# Reshaping an antibody interface against ParE

The target was the plasmid stabilization system protein ParE from Hyphomicrobiales, possibly a single domain of it. Its binding site was largely helical, combining an arginine-rich stretch with a neighbouring hydrophobic patch.

Target sequence: MTKFTPTAAAFIRKERSYLIGNSRAAARRFVEDIGSVVRMLNEYPQAGAELDLLKGTPLQGVRRWVKGNYTFDYELDAEGEAVVILVRHHAQDDPFLTYEPDDNEDCDP

Starting antibody Fv: VH: QVQLQQSGAELVRPGTSVKVSCKASGYTFTDNDMEWIKQRPGQGLEWIGVISPLLDLANYNEKFRVKATLTADKSSSTAYMQLSSLTSDDSAVYFCAREDADYWGQGTLVTVSA VL: DIVMTQAAPSVPVTPGESVSISCRSSKSLDNSDGSQSLFWFLQRPGQSPQVLIYRASIRFSGVPDRFSGSGSGTAFTLRISRVEAEDVGVYYCMQNLIAPLTFGSGTRLEIK

Here is the predicted structure of the unmutated complex.
């Protein structure tokens, strides 16, 4: 069963609240698109493409699926089931393009 | 045929809570969100909020954000609304309605009386 | 919030005649696809509301053709031709363009 991290769930809640206040039709489509992604990832958790730019980092193994105007980044848990870690709208910057593990590196003087 | 069957009338005391159920049949429960609507004499119809059974996610009218809690149980195809800290202003008929208000439950009368 | 106004709290009608019920919104209810996010409901005494018209002008399944809706932007009309005794009740307009959903105050149809 596909799961959502607190960060991904918070985005979904915020986005639906925004859409309902601006277009109930868009809010309905958003719910339908999330449902489609959940059903797809339940059956085919490995269908998303692995993000090559994350290889060799602590985020290695993150996969990506696109539906509608949104990108779903997820990883597989120990049982091989999808855990969605990030959902973003395509108008937003891709946070993985600027990901650096600085917080865990020693700084040179 | 789409049917929304609500739980029966409630007579409750101020300061308590009540939970109203809405059992859906005749369609796939997760295909549509469920609206909740309050009707009081002289105050008309007020939208309380919406629950998405698919996402287990509720959005609320700000007026009811603290008063109401919307949930859904996919296994029983039943939506729930809990009202907390009841006062006489909460006495009303409460309806569930399938999203876009195309099919309505029969209504549940809640009476808050000291 | 979008305010929905039904100026007439009641409308008397003689059976067999026609009547129009008006509804205005504080904001345009037009969608980008040319449709209108406006519903009409009838609530008969002791019953829940039932939908009559959606998208301002489309009759819901099973609704007699003597009910018709019209309008766009901020002004809408429900017309009932050849009024029958079973048409007695309160008529509400509602917008579903944006949350919160909002309703008019209702117009009671009364048979003279």
């Amino acid at each position: 069963m596909t799961k959502f991290t607190p960060t991904a769930a918070a985005f979904i809640r915020k986005e639906r609240s925004y859409l309902i206040g601006n277009s109930r039709a868009a809010a309905r489509r958003f719910v339908e698109d999330i449902g489609s992604v959940v059903r797809m990832l339940n059956e085919y958790p490995q269908a998303g493409a692995e993000l090559d730019l994350l290889k060799g980092t602590p985020l290695q193994g993150v996969r990506r699926w696109v539906k509608g105007n949104y990108t779903f980044d997820y990883e597989l848990d120990a049982e091989g089931e999808a855990v969605v870690i990030l959902v973003r709208h395509h108008a937003q910057d891709d946070p993985f393009l600027t990901y650096e593990p600085d917080d865990n590196e020693d700084c040179d003087p | 045929q789409v049917q929304l069957q609500q739980s029966g009338a409630e007579l409750v005391r101020p300061g308590t809570s009540v939970k109203v159920s809405c059992k859906a049949s005749g369609y796939t429960f997760t295909d549509n969100d469920m609206e909740w609507i309050k009707q009081r004499p002289g105050q008309g119809l007020e939208w309380i909020g919406v629950i998405s059974p698919l996402l287990d996610l509720a959005n609320y009218n700000e007026k009811f954000r603290v008063k109401a809690t919307l949930t859904a149980d996919k296994s029983s195809s039943t939506a729930y609304m809990q009202l907390s800290s009841l006062t006489s202003d909460d006495s009303a008929v409460y309806f569930c309605a399938r999203e876009d208000a195309d099919y309505w439950g029969q209504g549940t009368l809640v009476t808050v009386s000291a | 919030d979008i305010v929905m106004t039904q100026a007439a709290p009641s409308v008397p009608v003689t059976p067999g005649e026609s009547v129009s019920i008006s509804c205005r919104s504080s904001k345009s209810l037009d969608n980008s696809d040319g449709s209108q996010s406006l519903f009409w409901f009838l609530q008969r005494p002791g019953q829940s509301p039932q939908v009559l018209i959606y998208r301002a002008s489309i009759r819901f399944s099973g609704v007699p053709d003597r009910f018709s809706g019209s309008g766009s932007g901020t002004a809408f009309t429900l017309r009932i031709s050849r009024v029958e005794a079973e048409d007695v009740g309160v008529y509400y307009c509602m917008q579903n363009l944006i949350a919160p959903l909002t309703f008019g105050s209702g117009t009671r149809l009364e048979i003279k």

Binder residues carry H: for the heavy chain or L: for the light chain, and ParE residues have no prefix. Numbering runs sequentially along each chain, not by an antibody scheme. All structures and binding changes here were predicted by computation, not measured.

At the start, H:D33 formed a salt bridge with R16, H:E35 with R24, and H:E99 and H:D100 with R28. Leucines in CDR-H2 covered V31, I34 and G35, while CDR-L3 lay along the stretch from I20 to R24. Each mutant was built on the best design so far, called the reference, and compared with it.

## 1. H:E35->T + L:L97->Q

The predicted effect of these swaps was a large reduction in binding, and neither was kept. In the reference, H:E35 of CDR-H1 paired with R24, and L:L97 of CDR-L3 hydrogen-bonded to that arginine, backbone to backbone. The mutant could not be placed reliably on ParE. Losing the charge partner of R24 was a plausible cause, since glutamine could in principle preserve a backbone bond, but neither swap was tested alone.

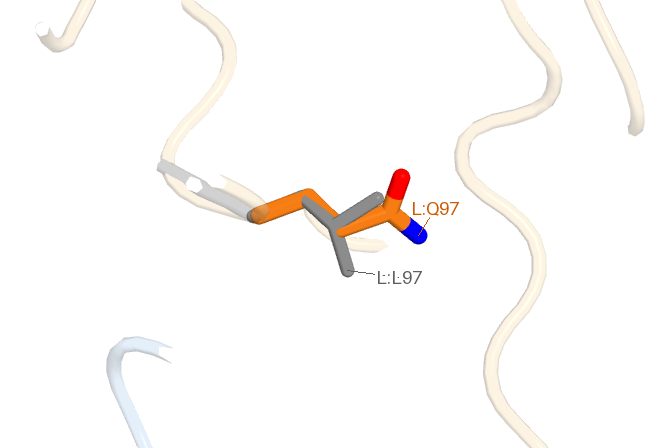
L:L97->Q is overlaid on the reference pose, old side chain gray and new orange, with no target residue (blue in other close-ups) near enough to draw. Dashes in these pictures mark polar contacts in a single prediction; some don't hold up in repeat predictions, and the text doesn't count them.

## 2. H:L55->V + H:E99->D

This mutant was modelled as a far weaker binder than the reference and was dropped. H:L55 in CDR-H2 had rested against V31 and I34, while H:E99 in CDR-H3 had lain along R28 and formed a salt bridge with it. No trustworthy complex emerged. Both swaps preserved chemical character but shortened the side chain, so either may have lacked the necessary reach.

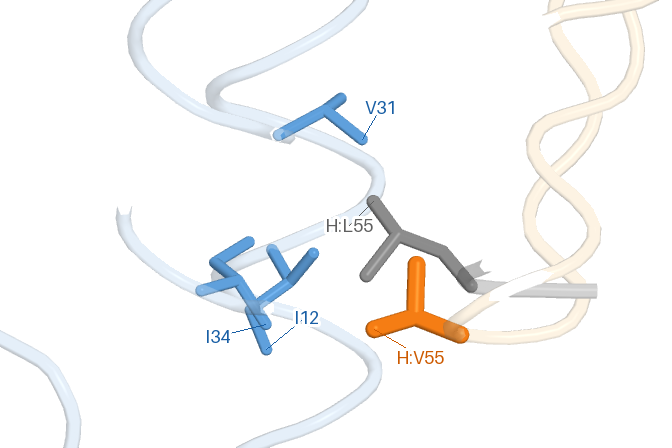
H:L55->V is shown with target residues I12, V31 and I34.

## 3. H:L57->I

This swap seemed not to matter for predicted binding, so the reference stood. The CDR-H2 leucine had contacted R13 and R16, whereas isoleucine contacted I12 and R13. An equally sized hydrophobic side chain apparently traded one patch of the helix for a comparable one.

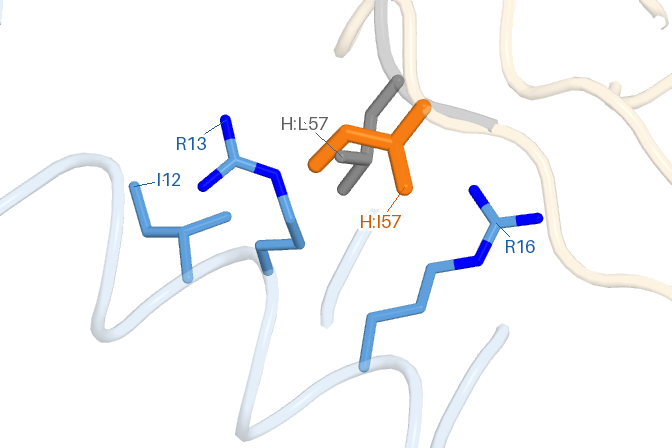
H:L57->I is shown with target residues I12, R13 and R16.

## 4. H:V50->D

Computed affinity decreased relative to the reference, and valine stayed. H:V50 in CDR-H2 had only grazed R16 and I20. Aspartate formed salt bridges with R16 and R24, but H:N59 lost its hydrogen bonds to R16 and S17. That loss, perhaps with the cost of stripping water from a carboxylate, may have outweighed the new charge pairing.

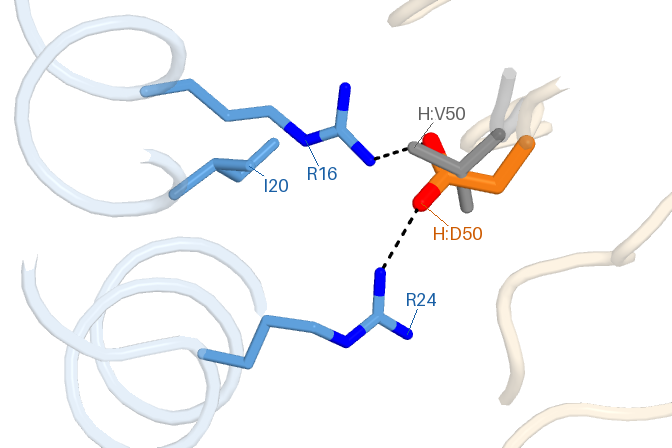
H:V50->D is shown with target residues R16, I20 and R24.

## 5. H:L55->V + L:I98->N

Judged against the reference, the effect was a large drop in predicted binding, and both swaps were discarded. H:L55 had covered V31 and I34, and L:I98 in CDR-L3 had sat against G21 and N22. The mutant's placement was too uncertain to read new contacts. H:L55->V had now appeared in two severe losses, which cast suspicion on it without isolating it.

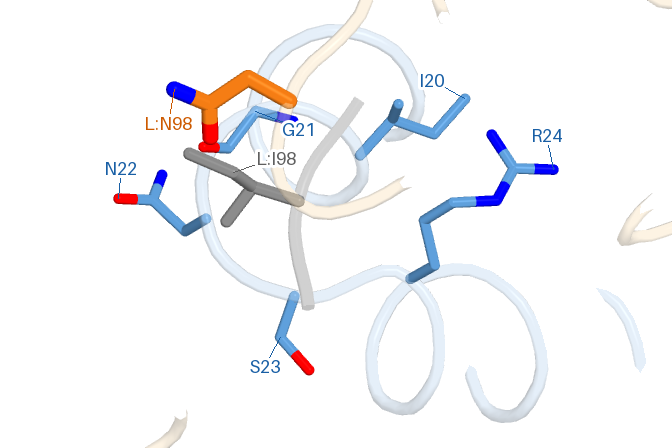
L:I98->N is shown with the target stretch from I20 to R24.

## 6. L:I98->R

This mutant was predicted to be a stronger binder and became the reference. Arginine lay against G21 and N22, just as isoleucine had, so the contacts did not explain the gain. A long aliphatic stem with a water-friendly tip may have suited this polar end of the helix.

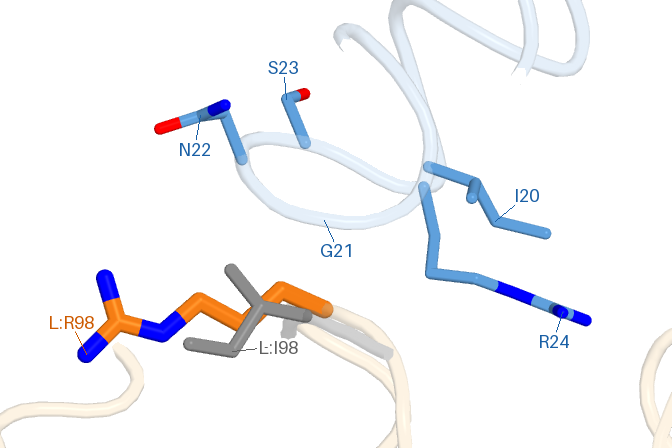
L:I98->R is shown with target residues I20, G21, N22, S23 and R24.

## 7. L:N96->S

The swap appeared to make little difference to modelled binding and was not adopted. In the current reference, L:N96 of CDR-L3 only brushed R24, and serine did the same. H:D100 gained a salt bridge with R24, but this extra pairing brought no evident benefit.

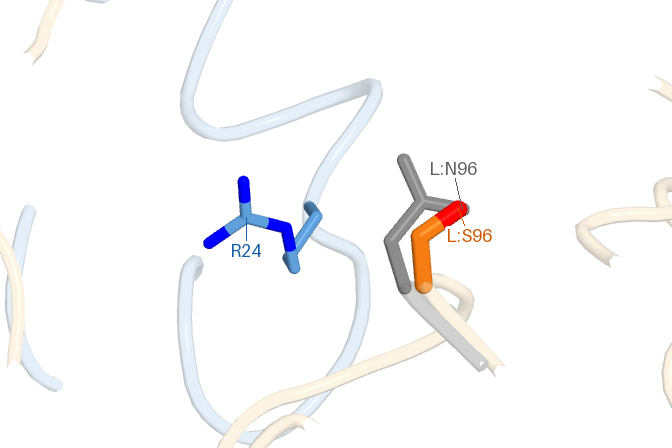
L:N96->S is shown beside target residue R24.

## 8. H:L54->F + L:N31->D

Predicted affinity increased, and both swaps entered the reference. H:L54 in CDR-H2 had by now been leaning only on V31, whereas phenylalanine spread across V31, I34 and G35. Glycine leaves an open spot on a helix, which a flat ring can cover well.

In CDR-L1, L:N31 had made no consistent contact, and aspartate came just within reach of S23 and A25. Broader packing, added negative charge near a basic site, or both could have produced the gain.

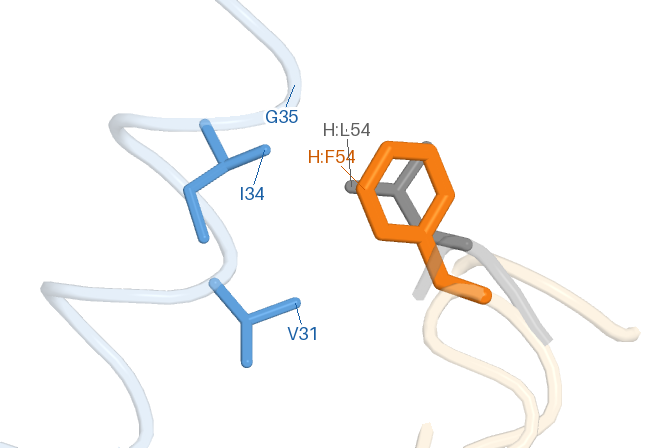
H:L54->F is shown with target residues V31, I34 and G35.

## 9. H:F54->V + H:L57->F

The computed effect of this pair on binding was neutral, leaving the reference unchanged. H:V54 only skimmed V31 and G35, giving up the ring's broad coverage. H:F57 retained leucine's contacts with R13 and R16, and H:D100 gained a salt bridge with R24. Either losses and gains cancelled, or the ring of H:F54 mattered less than its contacts suggested.

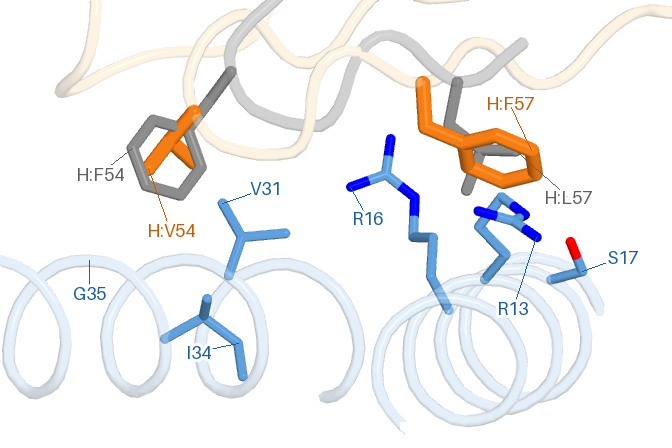
H:F54->V + H:L57->F is shown with target residues R13, R16, S17, V31, I34 and G35.

## 10. H:L57->I + L:A99->D

This mutant was expected to bind far more weakly than the reference and was set aside. H:I57 still met R13 and R16. L:A99 in CDR-L3 had nestled against I20 and shared a backbone hydrogen bond with it. Aspartate kept the packing but lost that bond, and formed a salt bridge with R24, as did H:D100. Meanwhile, H:F54 lost contact with V31, and H:N59 lost its hydrogen bond to S17.

Because H:L57->I had been neutral in an earlier background, the aspartate was the likelier cause, perhaps by unsettling the close backbone fit.

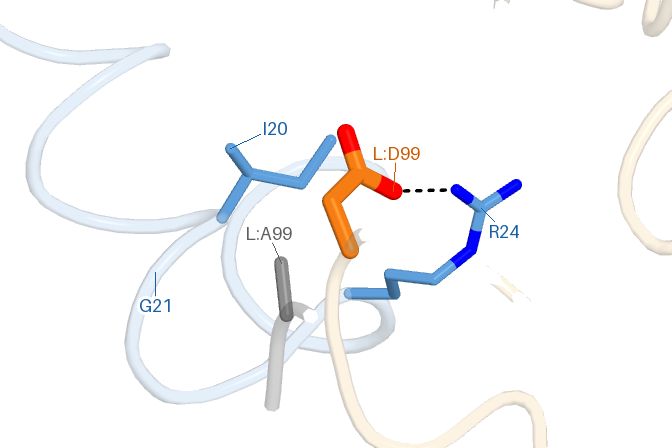
L:A99->D is shown with target residues I20, G21 and R24.

## 11. H:L57->F + L:A99->K

These swaps seemed to hurt predicted binding severely and were not kept. In the reference, H:L57 touched R13 and R16 while L:A99 held I20, but the mutant gave no dependable structure to compare. H:L57->F had been tolerated in mutant 9, which pointed toward the lysine. Both charges at L:A99 had now accompanied large losses, suggesting a need for a small, uncharged residue.

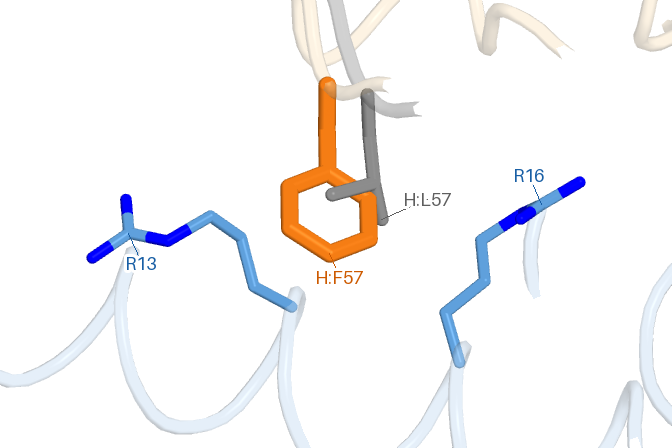
H:L57->F is shown with target residues R13 and R16.

## 12. L:S37->Y

Modelled affinity roughly matched the reference, so serine remained. L:S37 in CDR-L1 had no lasting contact with ParE, while the longer tyrosine reached A25. Touching so small a side chain apparently added too little to matter.

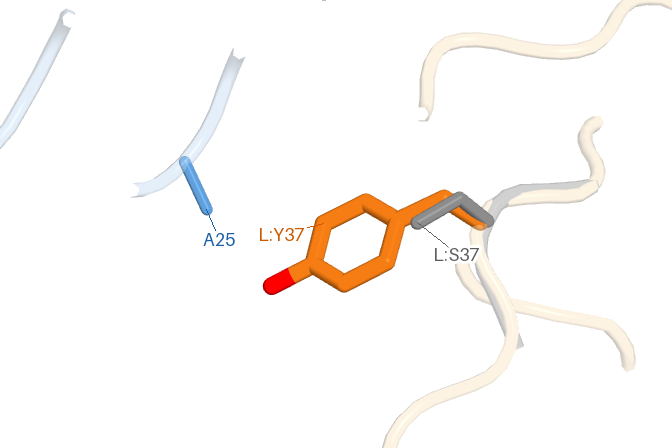
L:S37->Y is shown beside target residue A25.

## 13. H:S52->N

The predicted effect on binding was an improvement, and this mutant became the reference. Serine in CDR-H2 had made only glancing contact with R16. Asparagine settled against V31, which H:F54 gave up. Elsewhere, H:D33 gained a salt bridge with R24, while L:R55 in CDR-L2 came close to R28, a potentially repulsive pairing. The somewhat larger side chain may have filled space and shifted the interface enough to outweigh that cost.

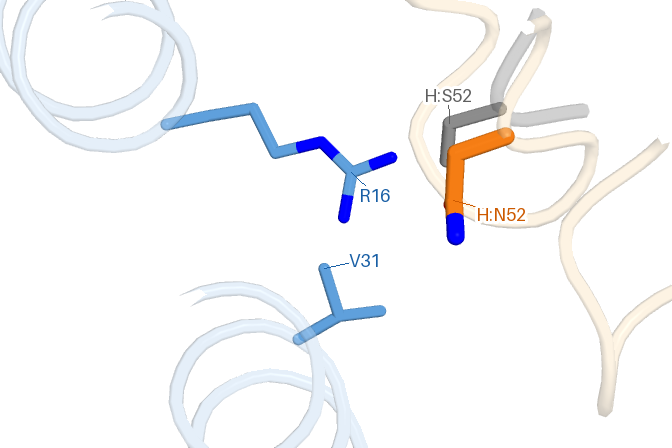
H:S52->N is shown with target residues R16 and V31.

## 14. H:L55->F + L:N96->Y

This mutant was computed to be a much weaker binder, and the reference held. H:L55 had fitted against I12, V31 and I34, and phenylalanine exchanged I12 for the target's F4. L:N96 had by now been packing against R24 and hydrogen-bonding to it, whereas tyrosine hardly met it.

H:D33 lost its bridge to R24, H:N52 left V31, and H:F54 left I34. New hydrogen bonds from H:L57 and H:N59 to R16, and a bridge from H:D100 to R24, evidently did not compensate. One or both rings may have been too bulky for the existing fit.

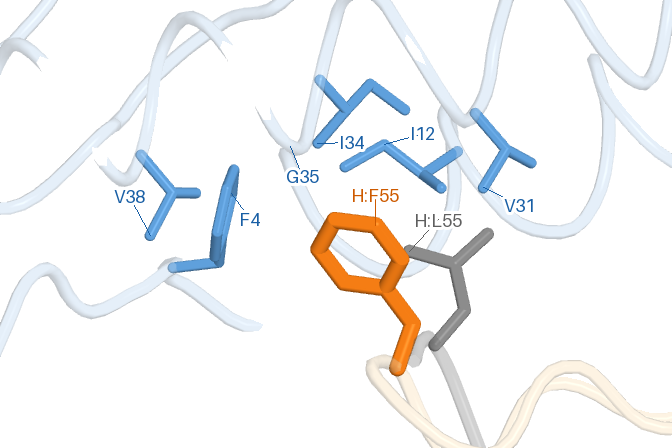
H:L55->F is shown with target residues F4, I12, V31, I34, G35 and V38.

## 15. L:S37->Y

On the updated reference, this swap again seemed not to affect predicted binding and was left out. Tyrosine reached A25 where serine had made no stable contact, but L:L101 in CDR-L3 lost its packing against R24. Neutral results in both backgrounds suggested that this contact with A25 offered little.

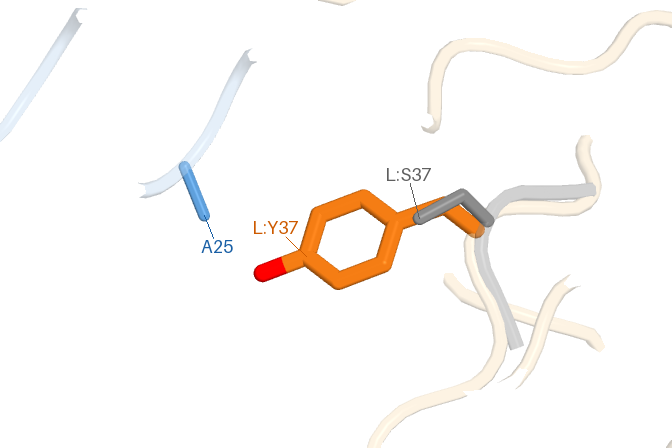
L:S37->Y is shown with A25 of the target.

## 16. L:L97->S

Expected affinity stayed about level with the reference, which was retained. Serine preserved leucine's backbone hydrogen bond with R24, although L:R98 lost contact with G21 and L:L101 with R24. This position appeared to work mainly through its backbone, which also made H:E35->T the stronger suspect in mutant 1.

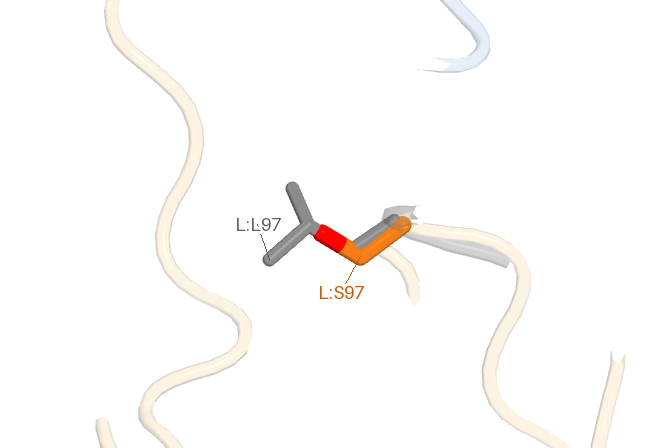
L:L97->S is shown with no target residue near enough to draw.

## The resulting design

The best design carried H:S52->N + H:L54->F + L:N31->D + L:I98->R. It was predicted to bind far better than the starting antibody, with a confidently modelled interface.

Final sequence: VH: QVQLQQSGAELVRPGTSVKVSCKASGYTFTDNDMEWIKQRPGQGLEWIGVINPFLDLANYNEKFRVKATLTADKSSSTAYMQLSSLTSDDSAVYFCAREDADYWGQGTLVTVSA VL: DIVMTQAAPSVPVTPGESVSISCRSSKSLDDSDGSQSLFWFLQRPGQSPQVLIYRASIRFSGVPDRFSGSGSGTAFTLRISRVEAEDVGVYYCMQNLRAPLTFGSGTRLEIK

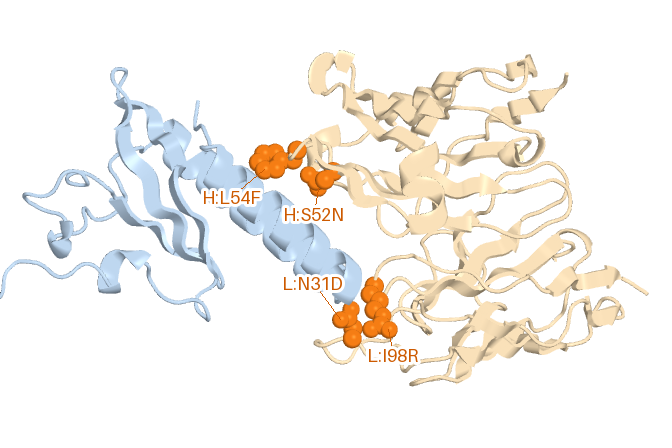
The whole final complex is shown with ParE pale blue, the antibody pale orange, and side chains that differ from the start as orange spheres.

## What ParE wanted from a binder

The predictions favored acidic partners for the target's arginines: H:D33 and H:E35 around R16 and R24, and H:E99 and H:D100 at R28. On the hydrophobic patch, they favored leucine at H:55, with asparagine at H:52 against V31. Phenylalanine at H:54 broadened coverage, though its benefit was never separated from that of L:D31. H:57 tolerated several hydrophobic shapes.

In CDR-L3, the favored arrangement preserved backbone hydrogen bonds from L:97 to R24 and from L:99 to I20, with arginine at L:98, alanine at L:99 and a compact polar residue at L:96.

The predictions argued against aspartate at H:50. Less certainly, because the evidence came from paired swaps, they disfavored removing the charge of H:E35, shortening H:E99, resizing H:L55, enlarging L:N96 or placing a charge at L:A99. Even on this arginine-rich surface, they favored preserving packing and hydrogen bonds over adding salt bridges at their expense.